The target is the ubiquitin-like domain of the UV excision repair protein rhp23 from Schizosaccharomyces pombe.

Target sequence: MNLTFKNLQQQKFVISDVSADTKISELKEKIQTQQNYEVERQKLIYSGRILADDKTVGEYNIKEQDFIVCMVSRPKT

Starting antibody Fv, numbered sequentially along each chain: VH: QVQLQESGPGLVKPSETLSLTCTVSGFSVSRTNWHWVRQAPGKGLEWLGVIYPDGDTDYNTPFTSRLTISVDTSKNQFSLKLSSVTAADTAVYYCARDDLLALGHWGQGTLVTVSS VL: EIVLTQSPDFQSVTPKEKVTITCRASQSDDAYLHWYQQKPDQSPKLLIKHDDILQSGIPSRFSGSGSGTDFTLTINSLEAEDAATYYCQQNDLTTWTFGQGTKLEIK

This is the structural model for those sequences.
Amino acid sequence: MNLTFKNLQQQKFVISDVSADTKISELKEKIQTQQNYEVERQKLIYSGRILADDKTVGEYNIKEQDFIVCMVSRPKT
Amino acid sequence: QVQLQESGPGLVKPSETLSLTCTVSGFSVSRTNWHWVRQAPGKGLEWLGVIYPDGDTDYNTPFTSRLTISVDTSKNQFSLKLSSVTAADTAVYYCARDDLLALGHWGQGTLVTVSS
Amino acid sequence: EIVLTQSPDFQSVTPKEKVTITCRASQSDDAYLHWYQQKPDQSPKLLIKHDDILQSGIPSRFSGSGSGTDFTLTINSLEAEDAATYYCQQNDLTTWTFGQGTKLEIK
Repeated sequence: MNLTFKNLQQQKFVISDVSADTKISELKEKIQTQQNYEVERQKLIYSGRILADDKTVGEYNIKEQDFIVCMVSRPKT
Repeated sequence: QVQLQESGPGLVKPSETLSLTCTVSGFSVSRTNWHWVRQAPGKGLEWLGVIYPDGDTDYNTPFTSRLTISVDTSKNQFSLKLSSVTAADTAVYYCARDDLLALGHWGQGTLVTVSS
Repeated sequence: EIVLTQSPDFQSVTPKEKVTITCRASQSDDAYLHWYQQKPDQSPKLLIKHDDILQSGIPSRFSGSGSGTDFTLTINSLEAEDAATYYCQQNDLTTWTFGQGTKLEIK
């Protein structure tokens, strides 16, 4: 499935070829590769919940038509 | 546009259950997370817990055995119950809307006094 | 568990001065920090969310900065109506934490 994300600036991006068995940690790695957002700075929010790294896309019942909010913290100084 | 209003008894006896309701207008209670926060007189803000759209909750650790947060979508309300209260539970209680991990909308607050 | 420690606890300030309030997290995480203002007998009001995003209707003299464990709320050219208690707030996966508060009074 294709998952659609929104950042804090309301910009959208898509991560393709995601399965229900994909771990959230793996999803963050895909986002890092595509968007250059460091995994450790990513916070993914769906249906009001912060998504835990050790859970899967299927465990959150993420629907393809929904948006996932991708928050990226500032780099550490 | 979005408004939250706390309601419930202002006086609760020790060992009884404190029960409050937050009425939400201008926004569906099923669309985001909702929080309870309290403030003892002269003290700081203390987060109590959150309810998610799916009905799951997370509670602040000291309250896990006494706190229940629930939602009534038909009335567009969410509620707090705190059991076995003591004088230490005397506080102003606020309901608040989760605006992407920050509390952007607050009720006016209601004082609950625990006294014999 | 993350503890947020604000500094100072109390400050008496003169109008038009620059004021800084700090918030220090006990652990470094990649969480955003938020700032609230609470005037006497009022509900808290969100000033700044996600470290530095000024909320609608908040004067531009307020700004937020910082990262990691150290965060700052700045009030440039303090006004009398800024007398209030200020709280920082952060959250992890399941837990929300407020700082202990910083009270500003006007001389």

The structures and binding effects described here all come from computational prediction, and none has been measured.

What does the triple swap VL H50L/D52Y/L93M do to the starting design?

Prediction: Computed binding stays about level, so the starting design remains the template, the best design so far and the one on which the next candidate is built. In CDR-L2, leucine at VL 50 lies against target L8 and M71 as histidine does, while tyrosine at VL 52 trades a salt bridge with target R74 for simple packing. In CDR-L3, methionine at VL 93 keeps the contact with target I50. Nearby, VL Y32 gains contacts with target K43 and the S73 backbone, and VL D30 loses its salt bridge to target K76. Gains and losses may cancel, but the individual effects cannot be separated.

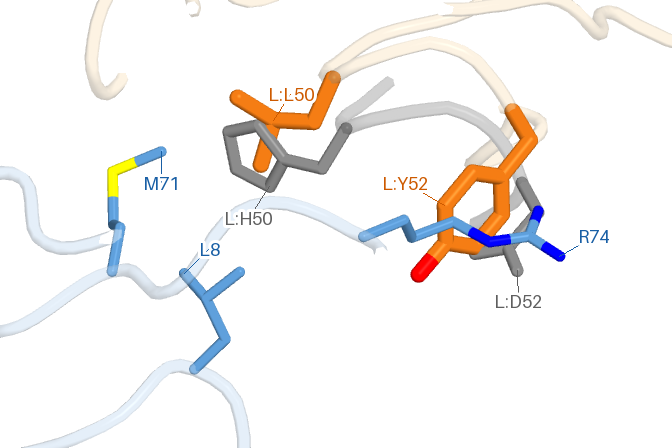
VL H50L/D52Y beside target L8, M71 and R74, with old side chains in gray, new ones in orange and target residues in blue. Throughout, dashed lines are the polar contacts of just the one model drawn; the discussion ignores those that don't recur across predictions.

How does a candidate carrying VH Y52F, in CDR-H2, compare with the template?

Prediction: There is no appreciable change in computed binding, and the swap is not kept. Tyrosine rests against target G48 and R49, whereas phenylalanine retains only R49. This suggests that the hydroxyl group contributes little.

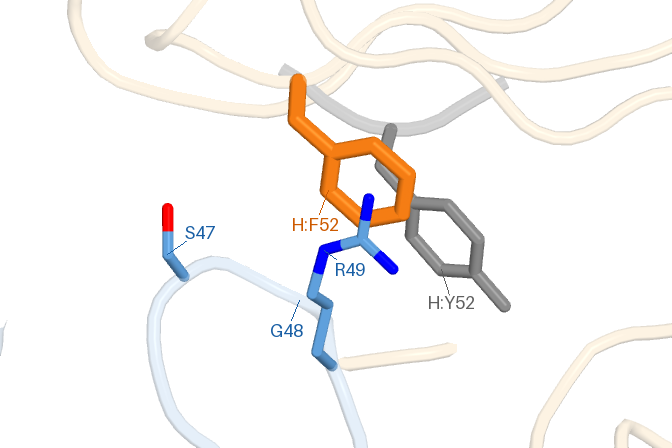
VH Y52F with target S47, G48 and R49.

What follows from VL Y32L, which replaces an aromatic ring in CDR-L1 with an aliphatic side chain?

Prediction: Computed binding goes up, and this candidate becomes the template. The tyrosine touches target L8, M71 and S73 and hydrogen-bonds to the backbone of target V72. Leucine keeps target M71 and meets target K43, both strand residues. VL D30 also gains a backbone hydrogen bond to target K43, while VH L101 loses touch with target M71. A smaller nonpolar group may fit better between the methionine and the hydrocarbon stem of the lysine, letting the loop settle there.

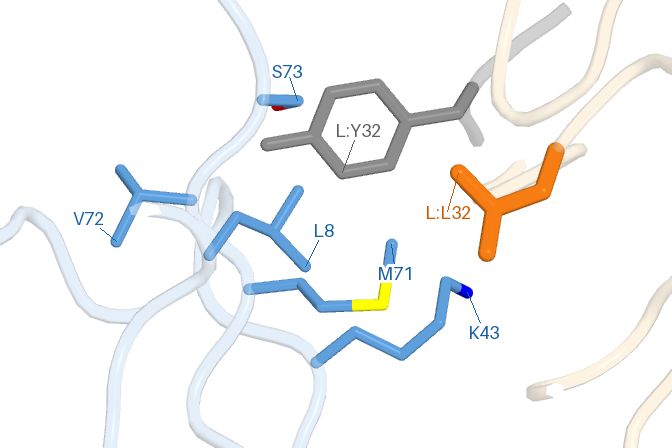
VL Y32L among target L8, K43, M71, V72 and S73.

With VL L32 in place, what is the effect of VH Y52F?

Prediction: Once more computed binding holds steady, and the template keeps its tyrosine. Either ring lies against target R49, and phenylalanine also reaches target S47. VH N33 adds a hydrogen bond to the backbone of target S47, and VH D58 forms a salt bridge with target R49. Added polar contacts need not bring a net gain, perhaps because they replace similar interactions with water.

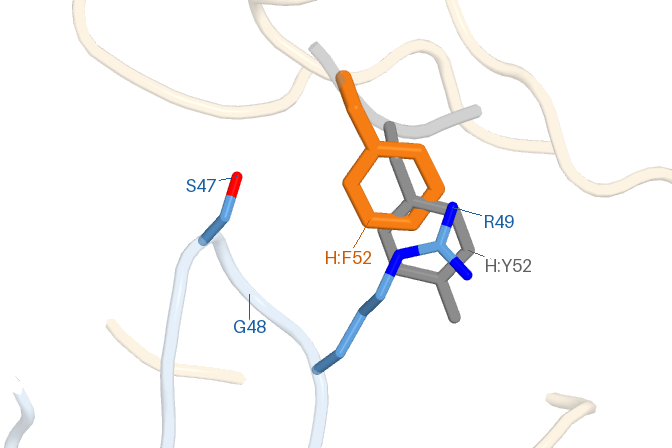
VH Y52F next to target S47, G48 and R49.

What happens when VL A31D places an acidic side chain in CDR-L1?

Prediction: The candidate roughly matches the template in computed binding and is set aside. Alanine has no lasting contact with the target, while aspartate touches target S73 and hydrogen-bonds to it. However, neighboring VL D30 loses its backbone hydrogen bond to target K43, so the loop appears to exchange one polar interaction for another.

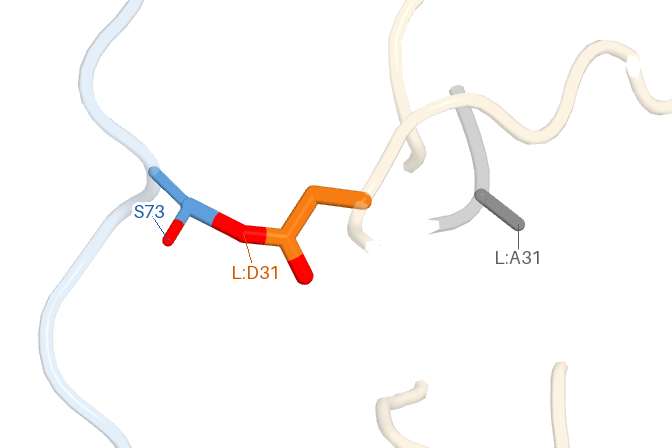
VL A31D and target S73.

How does the interface respond to VL L93E in CDR-L3?

Prediction: Computed binding is essentially unchanged, so leucine stays. The leucine sits against target I50 and A52. Glutamate finds different partners, making a salt bridge with target K55 and a hydrogen bond with target Y60. This position seems to have both nonpolar and polar surface within reach, with little to choose between them.

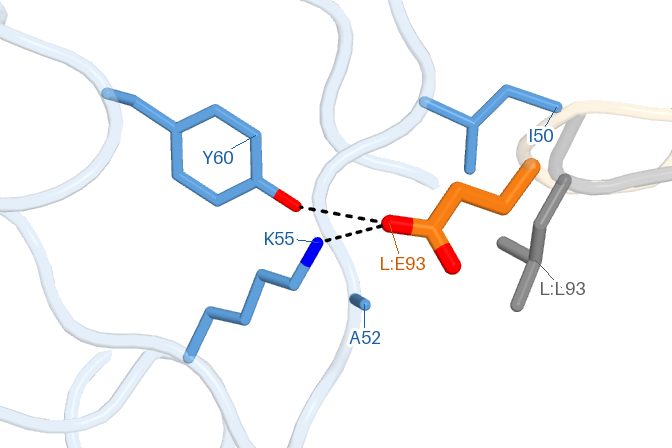
VL L93E with target I50, A52, K55 and Y60.

What comes of combining VH L103F with VL D30S/A31D?

Prediction: Together they leave computed binding about where it is, and none is carried forward. VH 103, in CDR-H3, has no consistent target contact as either leucine or phenylalanine. The backbone hydrogen bond from VL D30 to target K43 disappears, and the new VL S30 and D31 only graze that lysine. Elsewhere, VH P53 meets target S47 while VH L100 parts from target I45. The interface seems able to absorb these rearrangements.

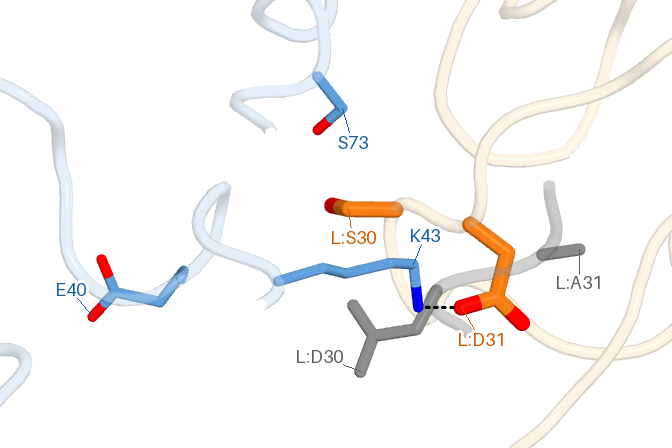
VL D30S/A31D near target E40, K43 and S73.

Where does VH L101Y, in CDR-H3, leave the design?

Prediction: Computed binding goes down sharply, and the template retains leucine. That leucine nestles against target I45 and I50, a hydrophobic patch on the strands. The tyrosine candidate cannot be placed reliably on the target, so its contacts are unknown. A plausible inference is that a long, rigid ring with a polar tip fits poorly in a space that suits leucine.

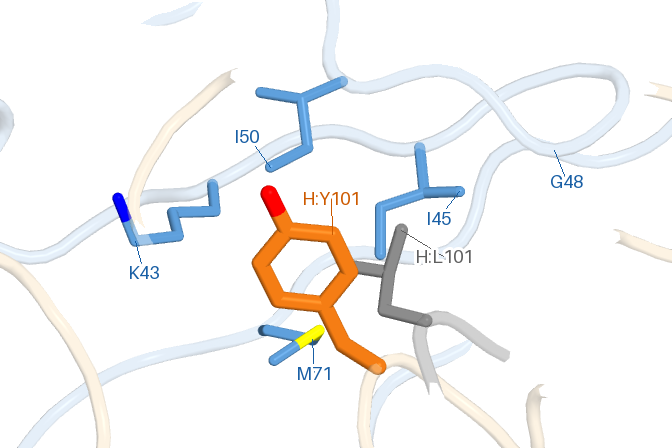
VH L101Y with target K43, I45, G48, I50 and M71.

What does VH Y52E do beside the positively charged target R49?

Prediction: A large drop in computed binding rules out this swap. The template's tyrosine leans on target R49, and although glutamate might in principle pair with arginine, no dependable bound arrangement emerges. Since phenylalanine is tolerated here, the aromatic surface is probably what matters. Another negative charge near VH D54, D56 and D58 may also be unfavorable.

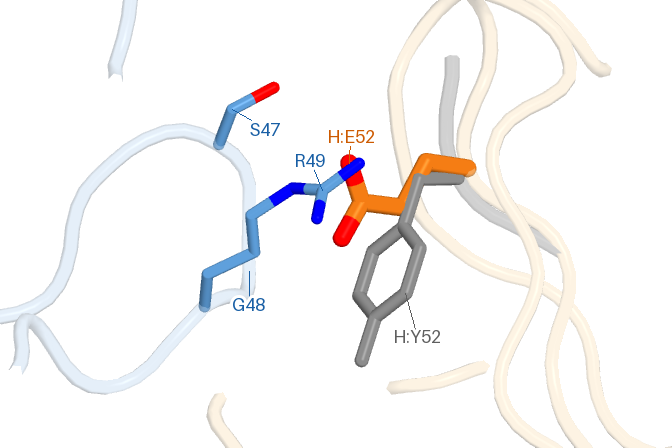
VH Y52E, overlaid on the template's pose, with target S47, G48 and R49.

How does VL D52Q, which removes a charge from CDR-L2, affect the template?

Prediction: Computed binding hardly moves, and aspartate is retained. Its salt bridge with target R74 gives way to a hydrogen bond and packing from glutamine. VH N33 gains a hydrogen bond to the backbone of target S47 and VH L101 reaches target G48, while VH L100 loses target I45. As the earlier candidate with tyrosine here also suggests, a negative charge at VL 52 appears dispensable.

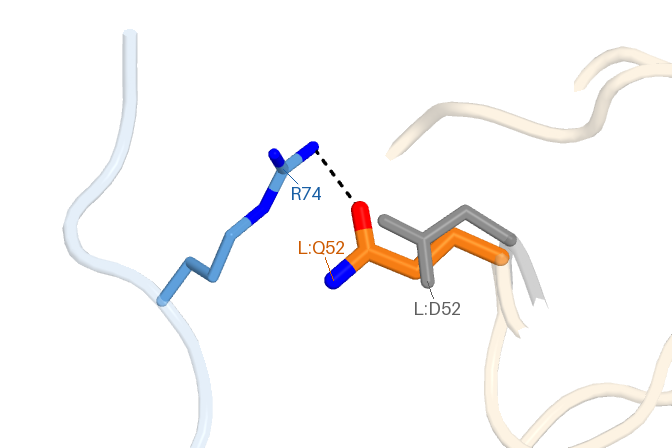
VL D52Q and target R74.

What is the result of VH T32N/A102P together with VL I53E?

Prediction: This combination sends computed binding down, and the template stands. Neither VH T32 in CDR-H1 nor VH A102 in CDR-H3 has a stable target contact, and VL I53 in CDR-L2 only brushes target L8. The candidate's placement is too uncertain for contacts to explain the loss. Proline might distort CDR-H3, or glutamate might be ill suited beside a leucine, but no one swap can be blamed.

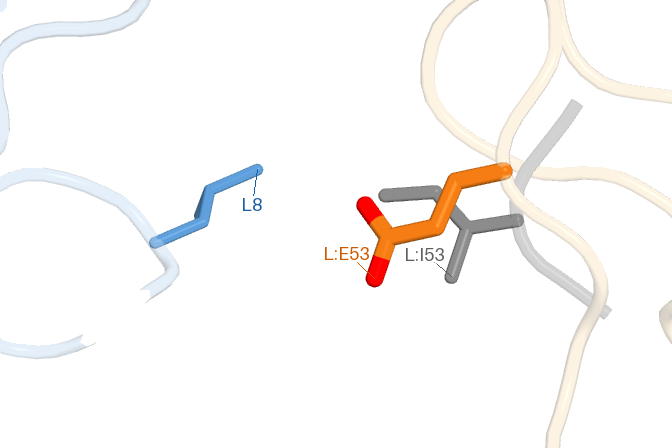
VL I53E beside target L8.

How does a candidate with VH Y52F/D56G and VL L93E fare?

Prediction: It comes out about even in computed binding and is not adopted. Phenylalanine preserves the ring contact with target R49, but glycine at VH 56 gives up both the packing and the salt bridge with that arginine. Glutamate at VL 93 touches target A52 and loses I50, this time without the polar partners it finds as a lone swap. The VH D56 salt bridge thus seems unnecessary, at least in this combination.

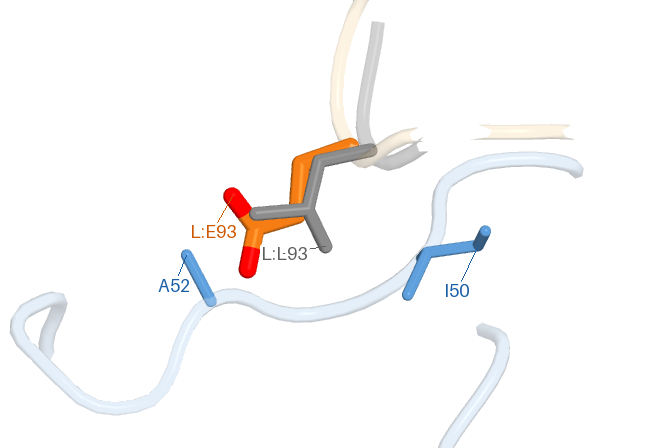
VL L93E with target I50 and A52.

What happens when VH N33Q/D56Q is paired with VL L32I?

Prediction: The three swaps raise computed binding, and all pass into the new template. In CDR-H1, glutamine at VH 33 stays against target G48 but lacks asparagine's hydrogen bond to its backbone. Glutamine at VH 56 replaces the salt bridge and packing at target R49 with a hydrogen bond. Isoleucine at VL 32 contacts target K43 and M71, as leucine does. These contacts do not account for the gain, and none of the swaps is tested alone, so the credit belongs to the set.

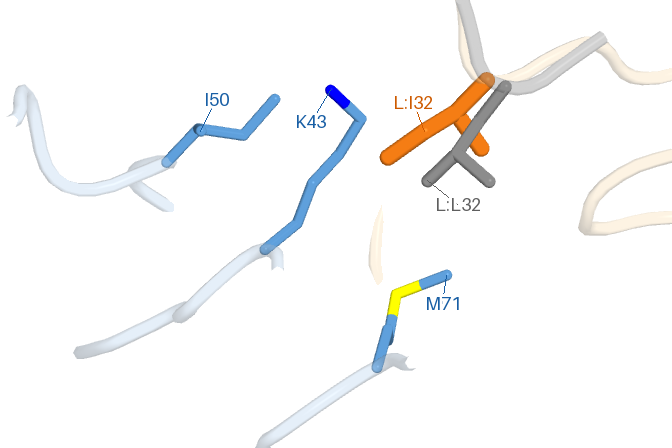
VL L32I among target K43, I50 and M71.

What effect does VL Q55E have, in CDR-L2?

Prediction: Computed binding goes up, and the swap joins the template. Neither glutamine nor glutamate at this position maintains contact with the target, but nearby VL I53 now rests against target L8. The benefit may be indirect, through a shift of the loop or a longer-range attraction to the basic residues on this face of the target.

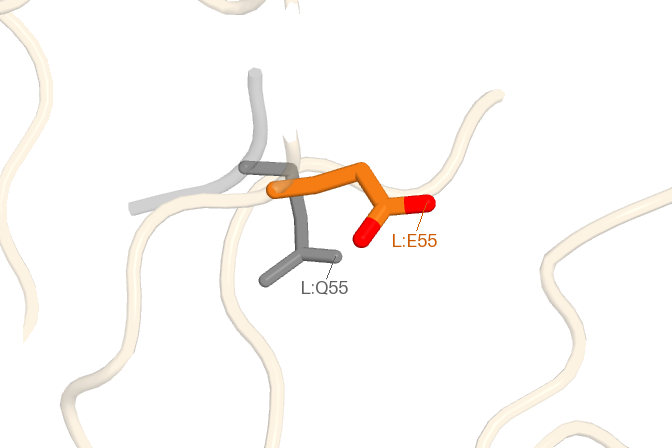
VL Q55E, with no target residue near enough to be drawn.

How does VL I32Q, which puts an amide side chain into CDR-L1, compare?

Prediction: Computed binding falls steeply, so isoleucine stays. The isoleucine lies against target K43, I50 and M71, and glutamine still reaches K43 and M71 but misses I50. VH L100 gains target M71, while VH L101 loses target G48. The likely cost is a polar amide drawn out of water into largely nonpolar surroundings, with no hydrogen bond to the target in return. Similar neighbors can therefore conceal a very different chemical fit.

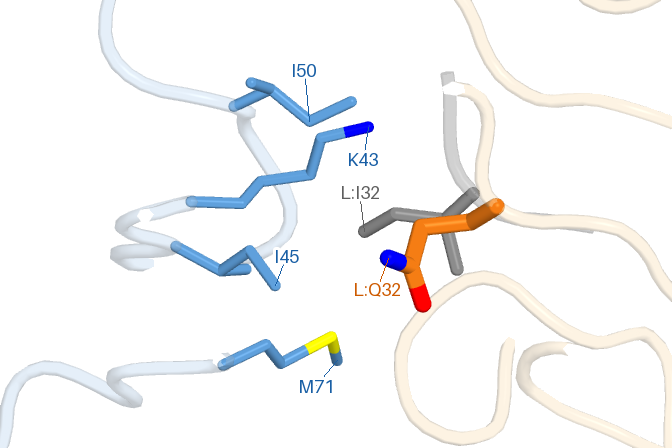
VL I32Q with target K43, I45, I50 and M71.

The best design overall carries VH N33Q/D56Q and VL Y32I/Q55E. Its computed binding is far above that of the starting design, and its interface is predicted with moderate confidence.

Final sequence: VH: QVQLQESGPGLVKPSETLSLTCTVSGFSVSRTQWHWVRQAPGKGLEWLGVIYPDGQTDYNTPFTSRLTISVDTSKNQFSLKLSSVTAADTAVYYCARDDLLALGHWGQGTLVTVSS VL: EIVLTQSPDFQSVTPKEKVTITCRASQSDDAILHWYQQKPDQSPKLLIKHDDILESGIPSRFSGSGSGTDFTLTINSLEAEDAATYYCQQNDLTTWTFGQGTKLEIK

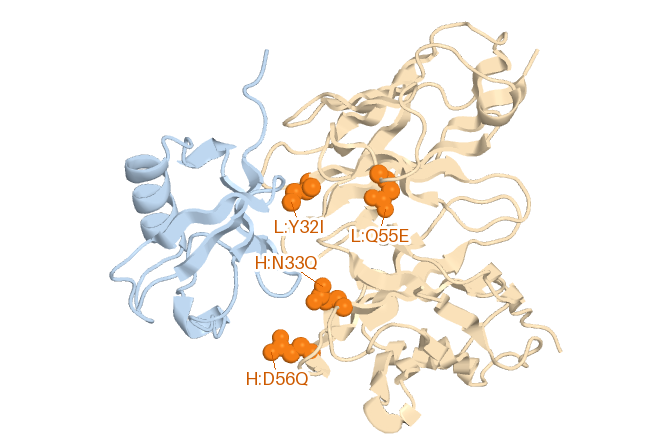
The whole final complex, with the target in pale blue, the binder in pale orange and the side chains that differ from the start as orange spheres.

Against this target, the predictions favor aliphatic side chains over the hydrophobic strand surface formed by target I45, I50, V69 and M71. VH L100, VH L101 and VL I32 cover it. At VL 32, leucine is preferred to tyrosine, and isoleucine is strongly preferred to glutamine. Beside this patch, target G48 and R49 suit an aromatic ring at VH 52, either tyrosine or phenylalanine, accompanied in the best design by the polar VH Q33, Q56 and D58.

The edges are more permissive in the models. VL H50 and I53 meet target L8, VL 52 can face target R74 with aspartate or glutamine, and VL 93 accepts leucine or glutamate. Glutamate is favored at VL 55 despite having no steady target contact. The predictions argue against tyrosine at VH 101, glutamate at VH 52, glutamine at VL 32, and VH T32N/A102P combined with VL I53E. They favor preserving a close nonpolar fit at the center over adding hydrogen bonds or salt bridges at the rim.